Editing a minibinder against an NhaA-family Na+:H+ antiporter

The target was an NhaA-family Na+:H+ antiporter from Pseudomonadota, possibly a single domain of it.

Target sequence: MSQVKLSNKLDRPVDNDYDHTLGPANVEITLVEYGSYACSYCRAANERIAEVRDQLGDRLRYVFRHYPLAGSDIALRAAELVEHAKDTKSFWDAHIALMTRSETLTEEDLVAVAHDLGVPLPDPVKAGEADERAKARVQADVKSA

Starting binder sequence: MKPKFDEDDWKPHLIIYVERNKKGKKTKESKLALLLIYYLYFEIAEEFGDDDDDDFSFYIEER

Here is the predicted structure of the unmutated complex.
């Protein structure tokens, strides 16, 4: 008989200065999602999360962490791409753009988001400091899951 | 790839952790919020279907 696991603990505590968060700190409920931008179910799940965020308002802090599907190159590249955002608004705009297309994410979707962020698509041959920070960030999120 | 059937190959597609802060919470508001969190769980679980595919993990913790 399956049931919700009530005893498993979040390994890495939420850090408001590091994590991508929406909503106030020090609230009653913190929801941490480990999700992917290339995932058959994630768009619908994130719609349900948005509904709950709307109902709970300032009683809920939402945290997004990267969990690109193993073996999915486009999922990994999408996660790394949004980490190139220069500010919070740009991050969440890119996050939403990718998540709304996550059932059928394409190379064209990545190109469009890169354009909106004002960055070139990452090039493995010409990886720079920003590329290495993005990779490290995504790996840290996956490890903490 | 590792050994033929690595436990790491069965990782879910989506993981949600919900932490509840007990400090200063009011019982009625906390109960209503928790009911919405269980509603969230059931709604998302329905999206993944009933196959024995463990593609979705959901955890609730009180601190």
């Amino acid at each position: 008989m399956s049931q919700v696991k009530l005893s498993n603990k979040l390994d890495r505590p939420v850090d408001n200065d590091y994590d991508h968060t929406l909503g106030p700190a020090n609230v009653e409920i913190t929801l941490v999602e480990y999700g992917s931008y290339a995932c058959s179910y994630c768009r619908a799940a994130n719609e349900r999360i948005a509904e709950v965020r709307d109902q709970l308002g300032d009683r809920l802090r939402y945290v997004f962490r990267h969990y690109p599907l193993a073996g999915s190159d486009i999922a990994l590249r999408a996660a790394e791409l949004v980490e190139h955002a220069k500010d919070t608004k740009s991050f969440w705009d890119a996050h939403i753009a990718l998540m709304t297309r996550s059932e059928t994410l394409t190379e064209e979707d990545l190109v469009a988001v890169a354009h909106d962020l004002g960055v070139p698509l990452p090039d493995p041959v010409k990886a720079g400091e920003a590329d290495e920070r993005a990779k490290a960030r995504v790996q840290a999120d996956v490890k903490s899951a | 790839m590792k050994p033929k059937f690595d436990e790491d190959d069965w990782k879910p597609h989506l993981i949600i952790y919900v932490e509840r802060n007990k400090k200063g919470k009011k019982t009625k508001e906390s109960k209503l919020a928790l009911l919405l969190i269980y509603y969230l769980y059931f709604e998302i679980a329905e999206e993944f279907g009933d196959d024995d595919d463990d593609d979705f993990s959901f955890y609730i913790e009180e601190r």

Every structure and outcome here was predicted by computer, not measured in an assay.

Trial 1 made L36I, D51R and E61V in the starting binder, the first template. With these edits, the binder was expected to bind more tightly. In its helix, Ile36 lay against target Val52 and Leu56, where leucine had met Gln55 and Leu56, plausibly a better hydrophobic match. Val61 in the second strand kept the contact with target Lys9, and loop residue Arg51 only grazed target Tyr41. No single edit could be credited, and all three entered the template.

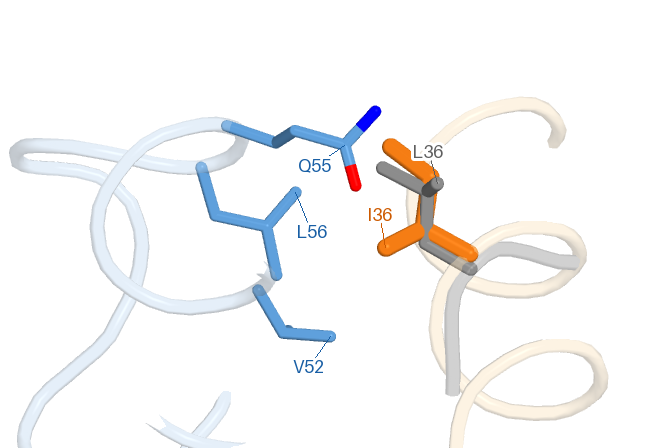
L36I beside target Val52, Gln55 and Leu56, with the old side chain gray, the new one orange and target residues blue. Dashes in these pictures mark polar contacts in a single prediction; the description keeps to bonds found in a majority of the models.

When trial 2 put Y17L, V18L and V61H into the template, predicted affinity fell sharply. In the first strand, Leu17 kept the backbone hydrogen bond to target Val32 but lost tyrosine's contact with target Tyr34, while Leu18 still touched target Leu31. New hydrogen bonds from His61 to the backbone of target Asn8 and Lys9 did not rescue the combination, which was discarded.

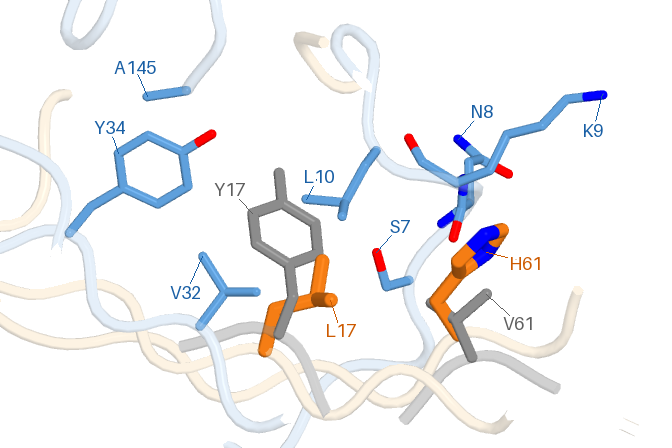
Y17L and V61H among target residues including Asn8, Lys9, Leu10, Val32 and Tyr34.

After Y17D, E43Y and R51S in trial 3, computed affinity was lower. The binder shifted: Asp17 left target Leu10 and Tyr34 and paired with the backbone of Thr30 instead of Val32, and binder Ile15 lost its backbone bond to target Tyr34. Tyr43 and Ser51 kept their predecessors' partners, so a short, charged side chain may have unsettled the strand pairing. The template stayed as it was.

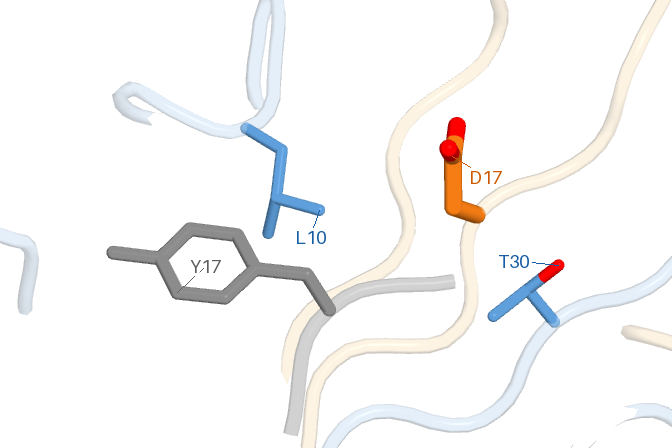
Y17D near target Leu10 and Thr30, with the old binder laid onto the new pose.

For H13I, L35E and R51K in trial 4, the predicted change in binding was essentially none. Loop position 13 traded target Leu69 for Tyr41, which also received a hydrogen bond from binder Lys51. Helix position 35 had no stable partner before or after, and binder Val18 lost target Leu31. Gains and losses may have cancelled, and the edits were dropped.

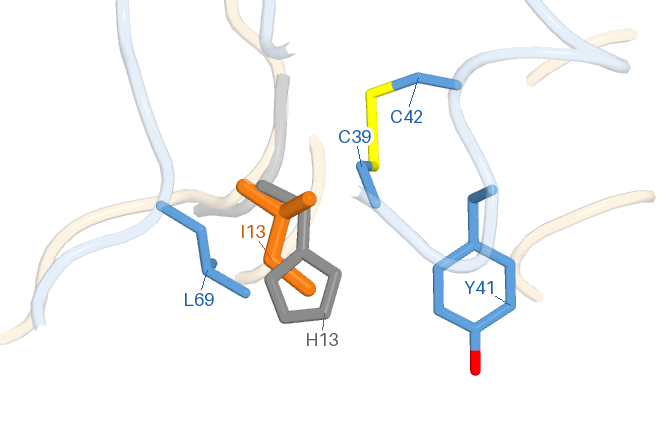
H13I with target Cys39, Tyr41, Cys42 and Leu69.

In trial 5, F56H was predicted to reduce affinity greatly compared with the template. Phe56, in the second strand, had no lasting target contact, and histidine merely brushed target Met1 and Ser2. Elsewhere, binder Leu14, Val18 and Ser30 lost their contacts with target Glu33, Leu31 and Glu28, respectively. The phenylalanine may therefore have supported the interface indirectly through the binder's own fold. It was retained.

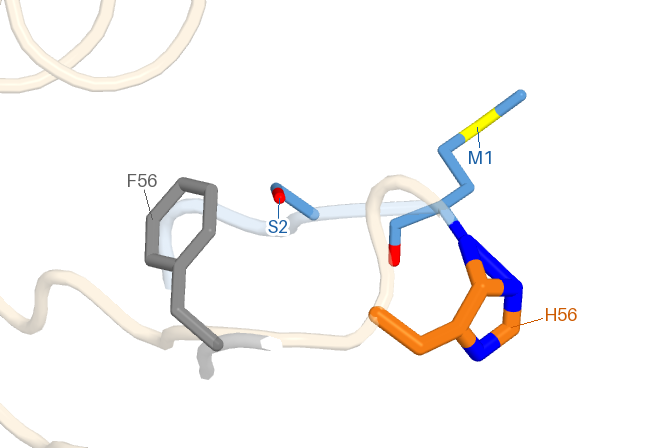
F56H near target Met1 and Ser2, with the old binder laid onto the new pose.

Introducing I16Y, L40M and I44R in trial 6 lowered modelled affinity steeply. In the template, strand residue Ile16 and helix residues Leu40 and Ile44 together covered target Leu31, Ala45, Arg48, Ile49 and Val52. A bulky ring or a new charge might have disrupted this largely nonpolar patch, but the edited binder could not be placed reliably, so the cause stayed uncertain. None was kept.

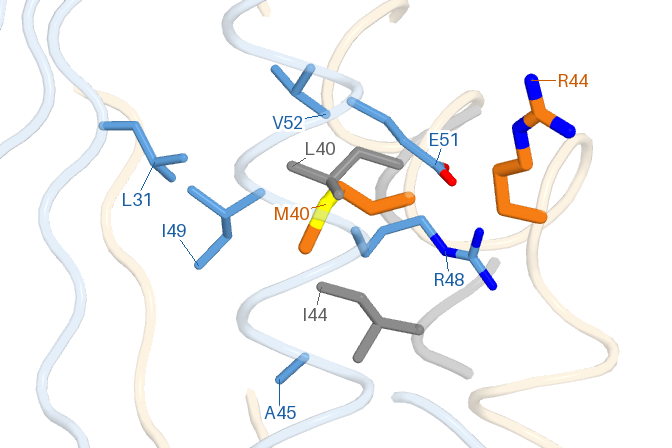
L40M and I44R with target Leu31, Ala45, Arg48, Ile49, Glu51 and Val52.

With G24Y in trial 7, the binder was expected to bind more tightly. The loop glycine had made no stable contact, whereas tyrosine rested against target Val27 and Glu28 and hydrogen-bonded to the backbone of Asn26 and Val27. Tyrosine offers both a broad ring and a polar tip, which probably suited this target loop. The gain belonged to this edit alone, and it joined the template.

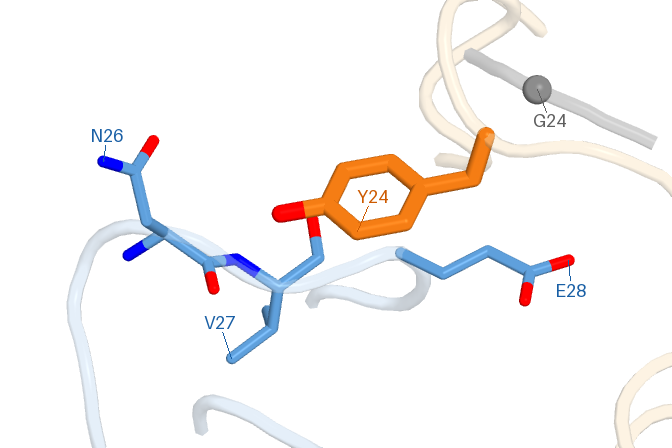
G24Y beside target Asn26, Val27 and Glu28, with the old binder laid onto the new pose.

When L14V, I36Y and L40Q went into the binder in trial 8, predicted affinity fell. Val14 touched target Cys42 instead of Glu33, and Tyr36 lacked the contact with target Leu56. Gln40 hydrogen-bonded to target Arg48, but both it and binder Ile16 lost target Ile49. A polar amide may have been a poor substitute for leucine on that hydrophobic surface. The set was rejected.

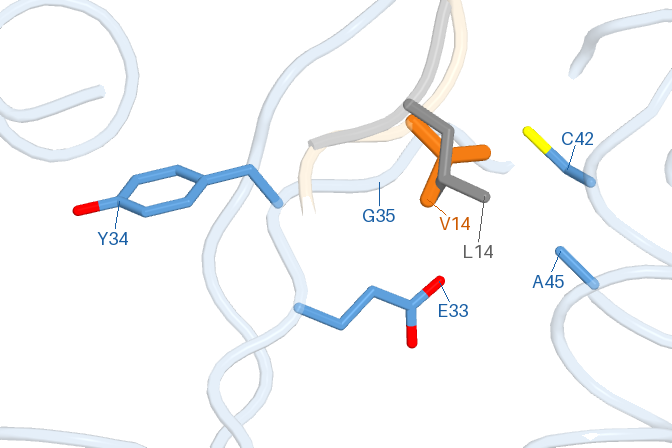
L14V with target Glu33, Tyr34, Gly35, Cys42 and Ala45.

After P12S, Y17Q and E19F in trial 9, computed affinity was about the same. Gln17 gave up target Leu10 and Tyr34 but held the backbone bond to Val32. Meanwhile Phe19 leaned on target Val32, and loop residue Ser12 bonded to the backbone of target Ser40, perhaps compensating. An aromatic ring at position 17 was thus dispensable in this combination. The template was unchanged.

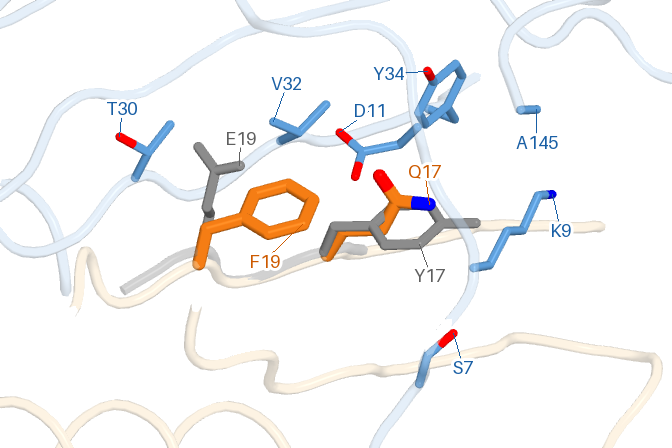
Y17Q and E19F among target residues including Lys9, Thr30, Val32 and Tyr34.

For W10Y in trial 10, the prediction showed no real change in binding. Neither aromatic residue held a steady target contact from this loop position, which probably explained the tolerance. Elsewhere, binder Asp53 reached target Met1 and Ser2, while binder Ile37 left target Ile29. Trp10 stayed.

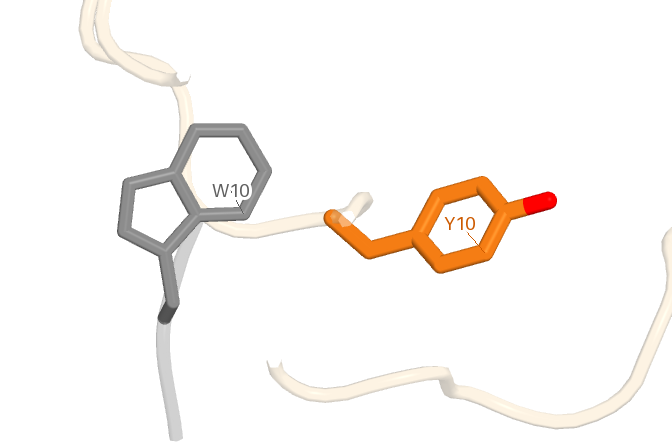
W10Y, with the old binder laid onto the new pose and no target residue near enough to draw.

In trial 11, Y17F, S30G and L40R were predicted to reduce affinity greatly relative to the template. Phe17 preserved tyrosine's contacts, but Gly30 lost the hydrogen bond to target Glu28, and glycine tends to loosen helices. Arg40 gained a salt bridge to target Glu51 and a hydrogen bond to Gln55, yet it and binder Ile16 lost target Ile49, and binder Ile36 lost target Val52 and Leu56. As in trial 8, polar bonds seemed unable to replace hydrophobic packing. The edits were discarded.

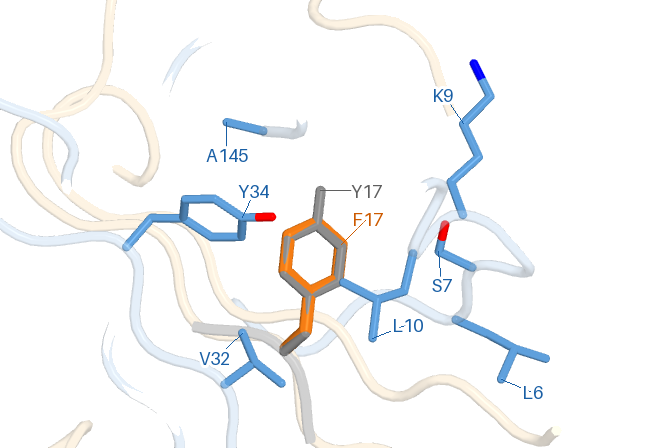
Y17F among target residues including Lys9, Leu10, Val32 and Tyr34.

Introducing L14I, E29S and Y59E in trial 12 kept modelled affinity about level. Ile14 met target Tyr41 instead of Glu33, Ser29 in the helix touched target Glu28, and Glu59 in the second strand hydrogen-bonded to target Ser7. Binder Tyr24 and Ser30 lost their bonds to target Asn26 and Glu28, respectively, suggesting an even trade. Nothing was carried forward.

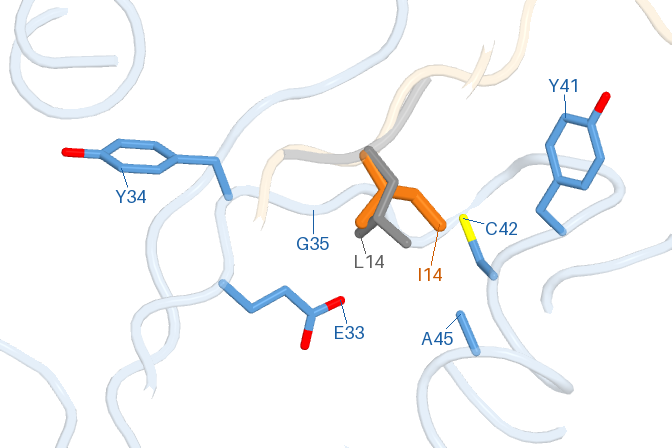
L14I with target Glu33, Tyr34, Gly35, Tyr41, Cys42 and Ala45.

With V18I, L40M and E43V in trial 13, the binder was expected to bind more tightly. Met40 kept target Arg48, Ile49 and Val52 and also reached Leu31, as a long, flexible, nonpolar side chain can. Ile18 stayed on target Leu31 and Val43 on target Arg48. The edits shared the credit and all entered the template. The result also suggested that the loss in trial 6 involved I16Y or I44R more than methionine itself.

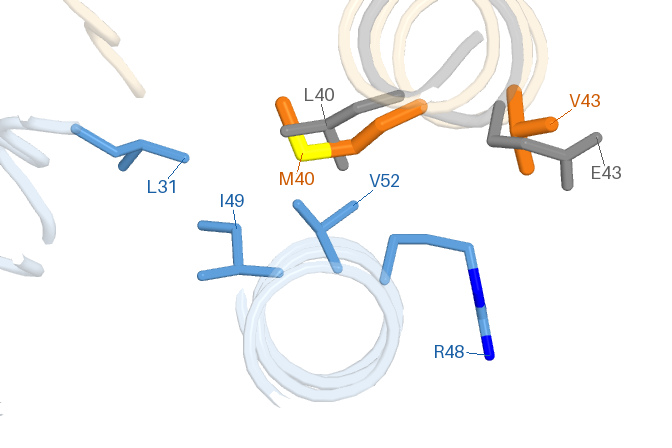
L40M and E43V with target Leu31, Arg48, Ile49 and Val52.

When trial 14 put F56H into this newer template, predicted affinity fell. His56 scarcely reached target Ser2, while its strand neighbours Phe58 and Ile60 both lost target Val4. The lost contacts differed from those in trial 5, but again pointed to an indirect structural role for Phe56, which was kept.

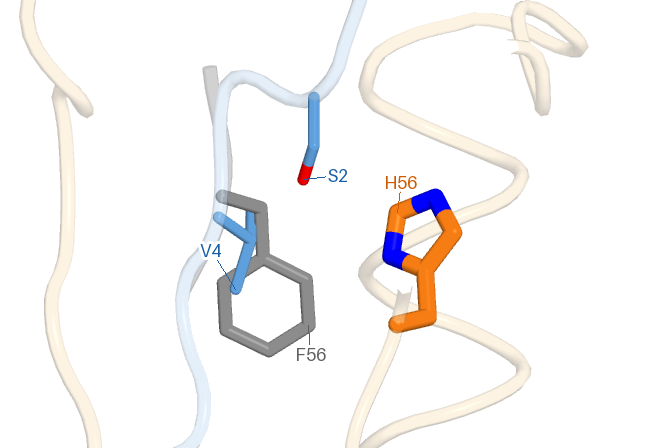
F56H near target Ser2 and Val4, with the old binder laid onto the new pose.

After K11E in trial 15, computed affinity was essentially the same. The loop lysine had only skimmed target Tyr67, and glutamate skimmed Tyr67 and Ala70. Neither formed a salt bridge with the target, so reversing the charge probably had little to disturb. The edit was not adopted.

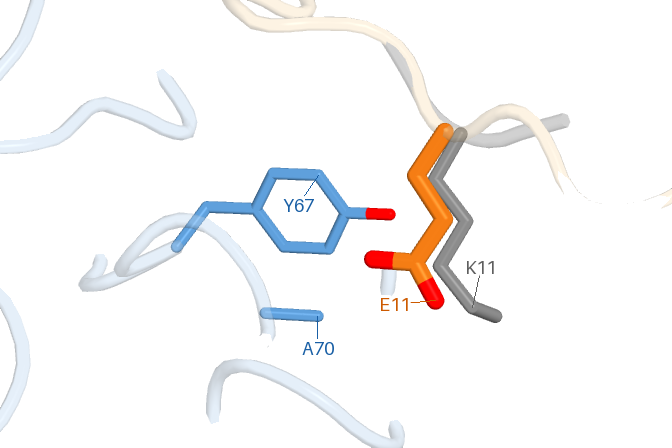
K11E near target Tyr67 and Ala70.

For G49A in trial 16, the predicted change in binding was negligible. Neither residue engaged the target from this loop just past the helix, and the added methyl group was apparently tolerated. The template kept its glycine.

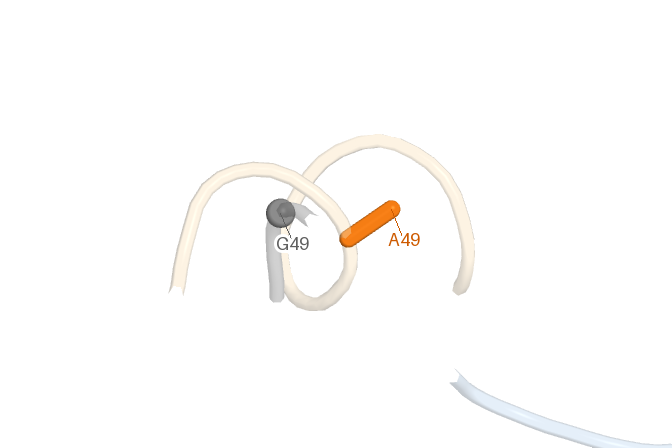
G49A, with no target residue near enough to draw.

In trial 17, E19L, K28S and Y59E were predicted to reduce affinity compared with the template. Leu19 added a contact with target Leu10 and kept its backbone bond to Thr30, while helix position 28 remained without a partner. Glu59 lost tyrosine's contact with target Lys5. Binder Ile16 and Ile37 also lost target Ile49 and Ile29, respectively, which may have mattered, though the contacts did not reveal which edit was responsible. All were dropped.

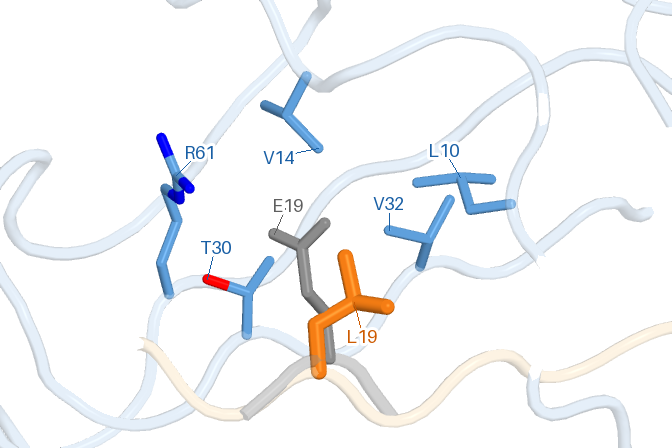
E19L with target Leu10, Val14, Thr30, Val32 and Arg61.

Introducing D8P, H13I and F48R in trial 18 left modelled affinity about where it was. Loop position 8 stayed clear of the target, and Ile13 touched target Tyr41 as well as Leu69. The binder's new Arg48 lay against target Tyr41 as phenylalanine had, plausibly because arginine also sits well on aromatic rings. The added contacts brought no predicted gain, and the template stood.

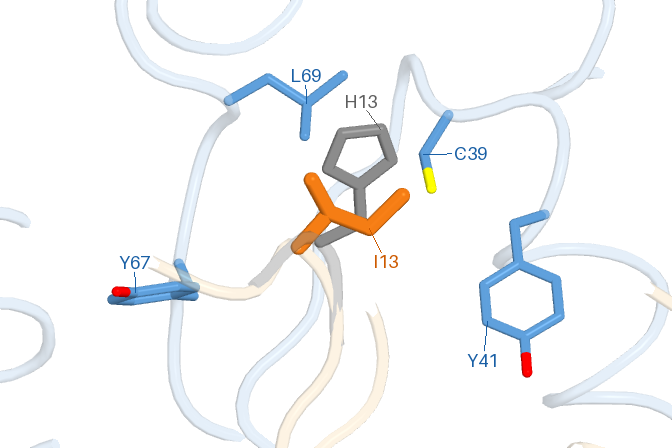
H13I with target Cys39, Tyr41, Tyr67 and Leu69.

With H13I, E19L and L35R in trial 19, the binder was expected to bind about as tightly as before. Ile13 again reached target Tyr41 and Leu69, Leu19 spread across target Leu10, Thr30 and Val32, and Arg35 found no stable partner. Extra nonpolar contact at positions 13 and 19 again seemed to offer little, and the edits were left out.

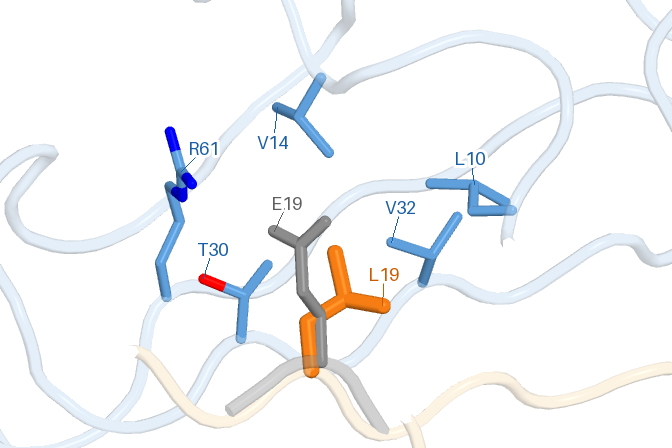
E19L beside target Leu10, Val14, Thr30, Val32 and Arg61.

The best design was the template from trial 13, carrying V18I, G24Y, L36I, L40M, E43V, D51R and E61V. It was predicted to bind far more tightly than the starting binder, with a confidently modelled interface.

Final binder sequence: MKPKFDEDDWKPHLIIYIERNKKYKKTKESKLALLIIYYMYFVIAEEFGDRDDDDFSFYIVER

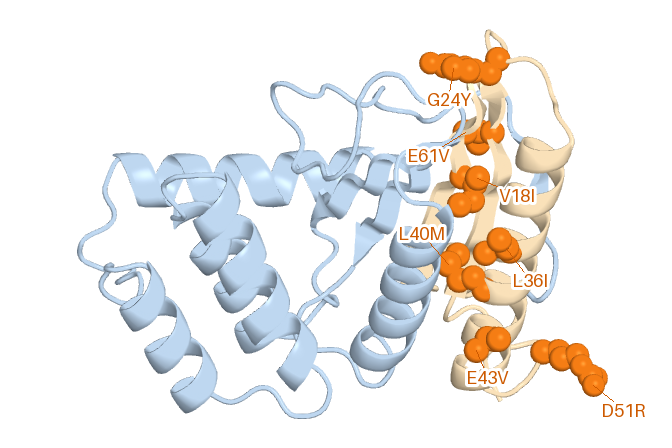
The final complex, with the target pale blue, the binder pale orange and side chains that differ from the start as orange spheres.

The predictions favored a binder whose first strand paired with the target backbone, through Ile15, Tyr17, Glu19 and Asn21 opposite target Tyr34, Val32, Thr30 and Glu28. Alongside it, they favored nonpolar side chains at binder positions 16, 18, 36, 40 and 44, covering target Leu31, Ala45, Ile49 and Val52, with methionine at 40 in the best combination. Tyrosine at 24, against the target loop from Asn26 to Glu28, gave the one gain traceable to a single edit. Phenylalanine at 56 was preferred to histidine despite having no steady target contact.

The predictions disfavored combinations that put glutamine or arginine at binder position 40, aspartate or leucine at 17, or tyrosine at 16 with arginine at 44. Every trial in which binder Ile16 was seen to leave target Ile49 fared worse. Edits at binder positions 8, 10 to 13, 35, 48 and 49 were tolerated without benefit, many only as parts of sets. Overall, the predictions favored keeping the strand pairing and hydrophobic patch intact, and adding polar bonds only where they cost none of that packing.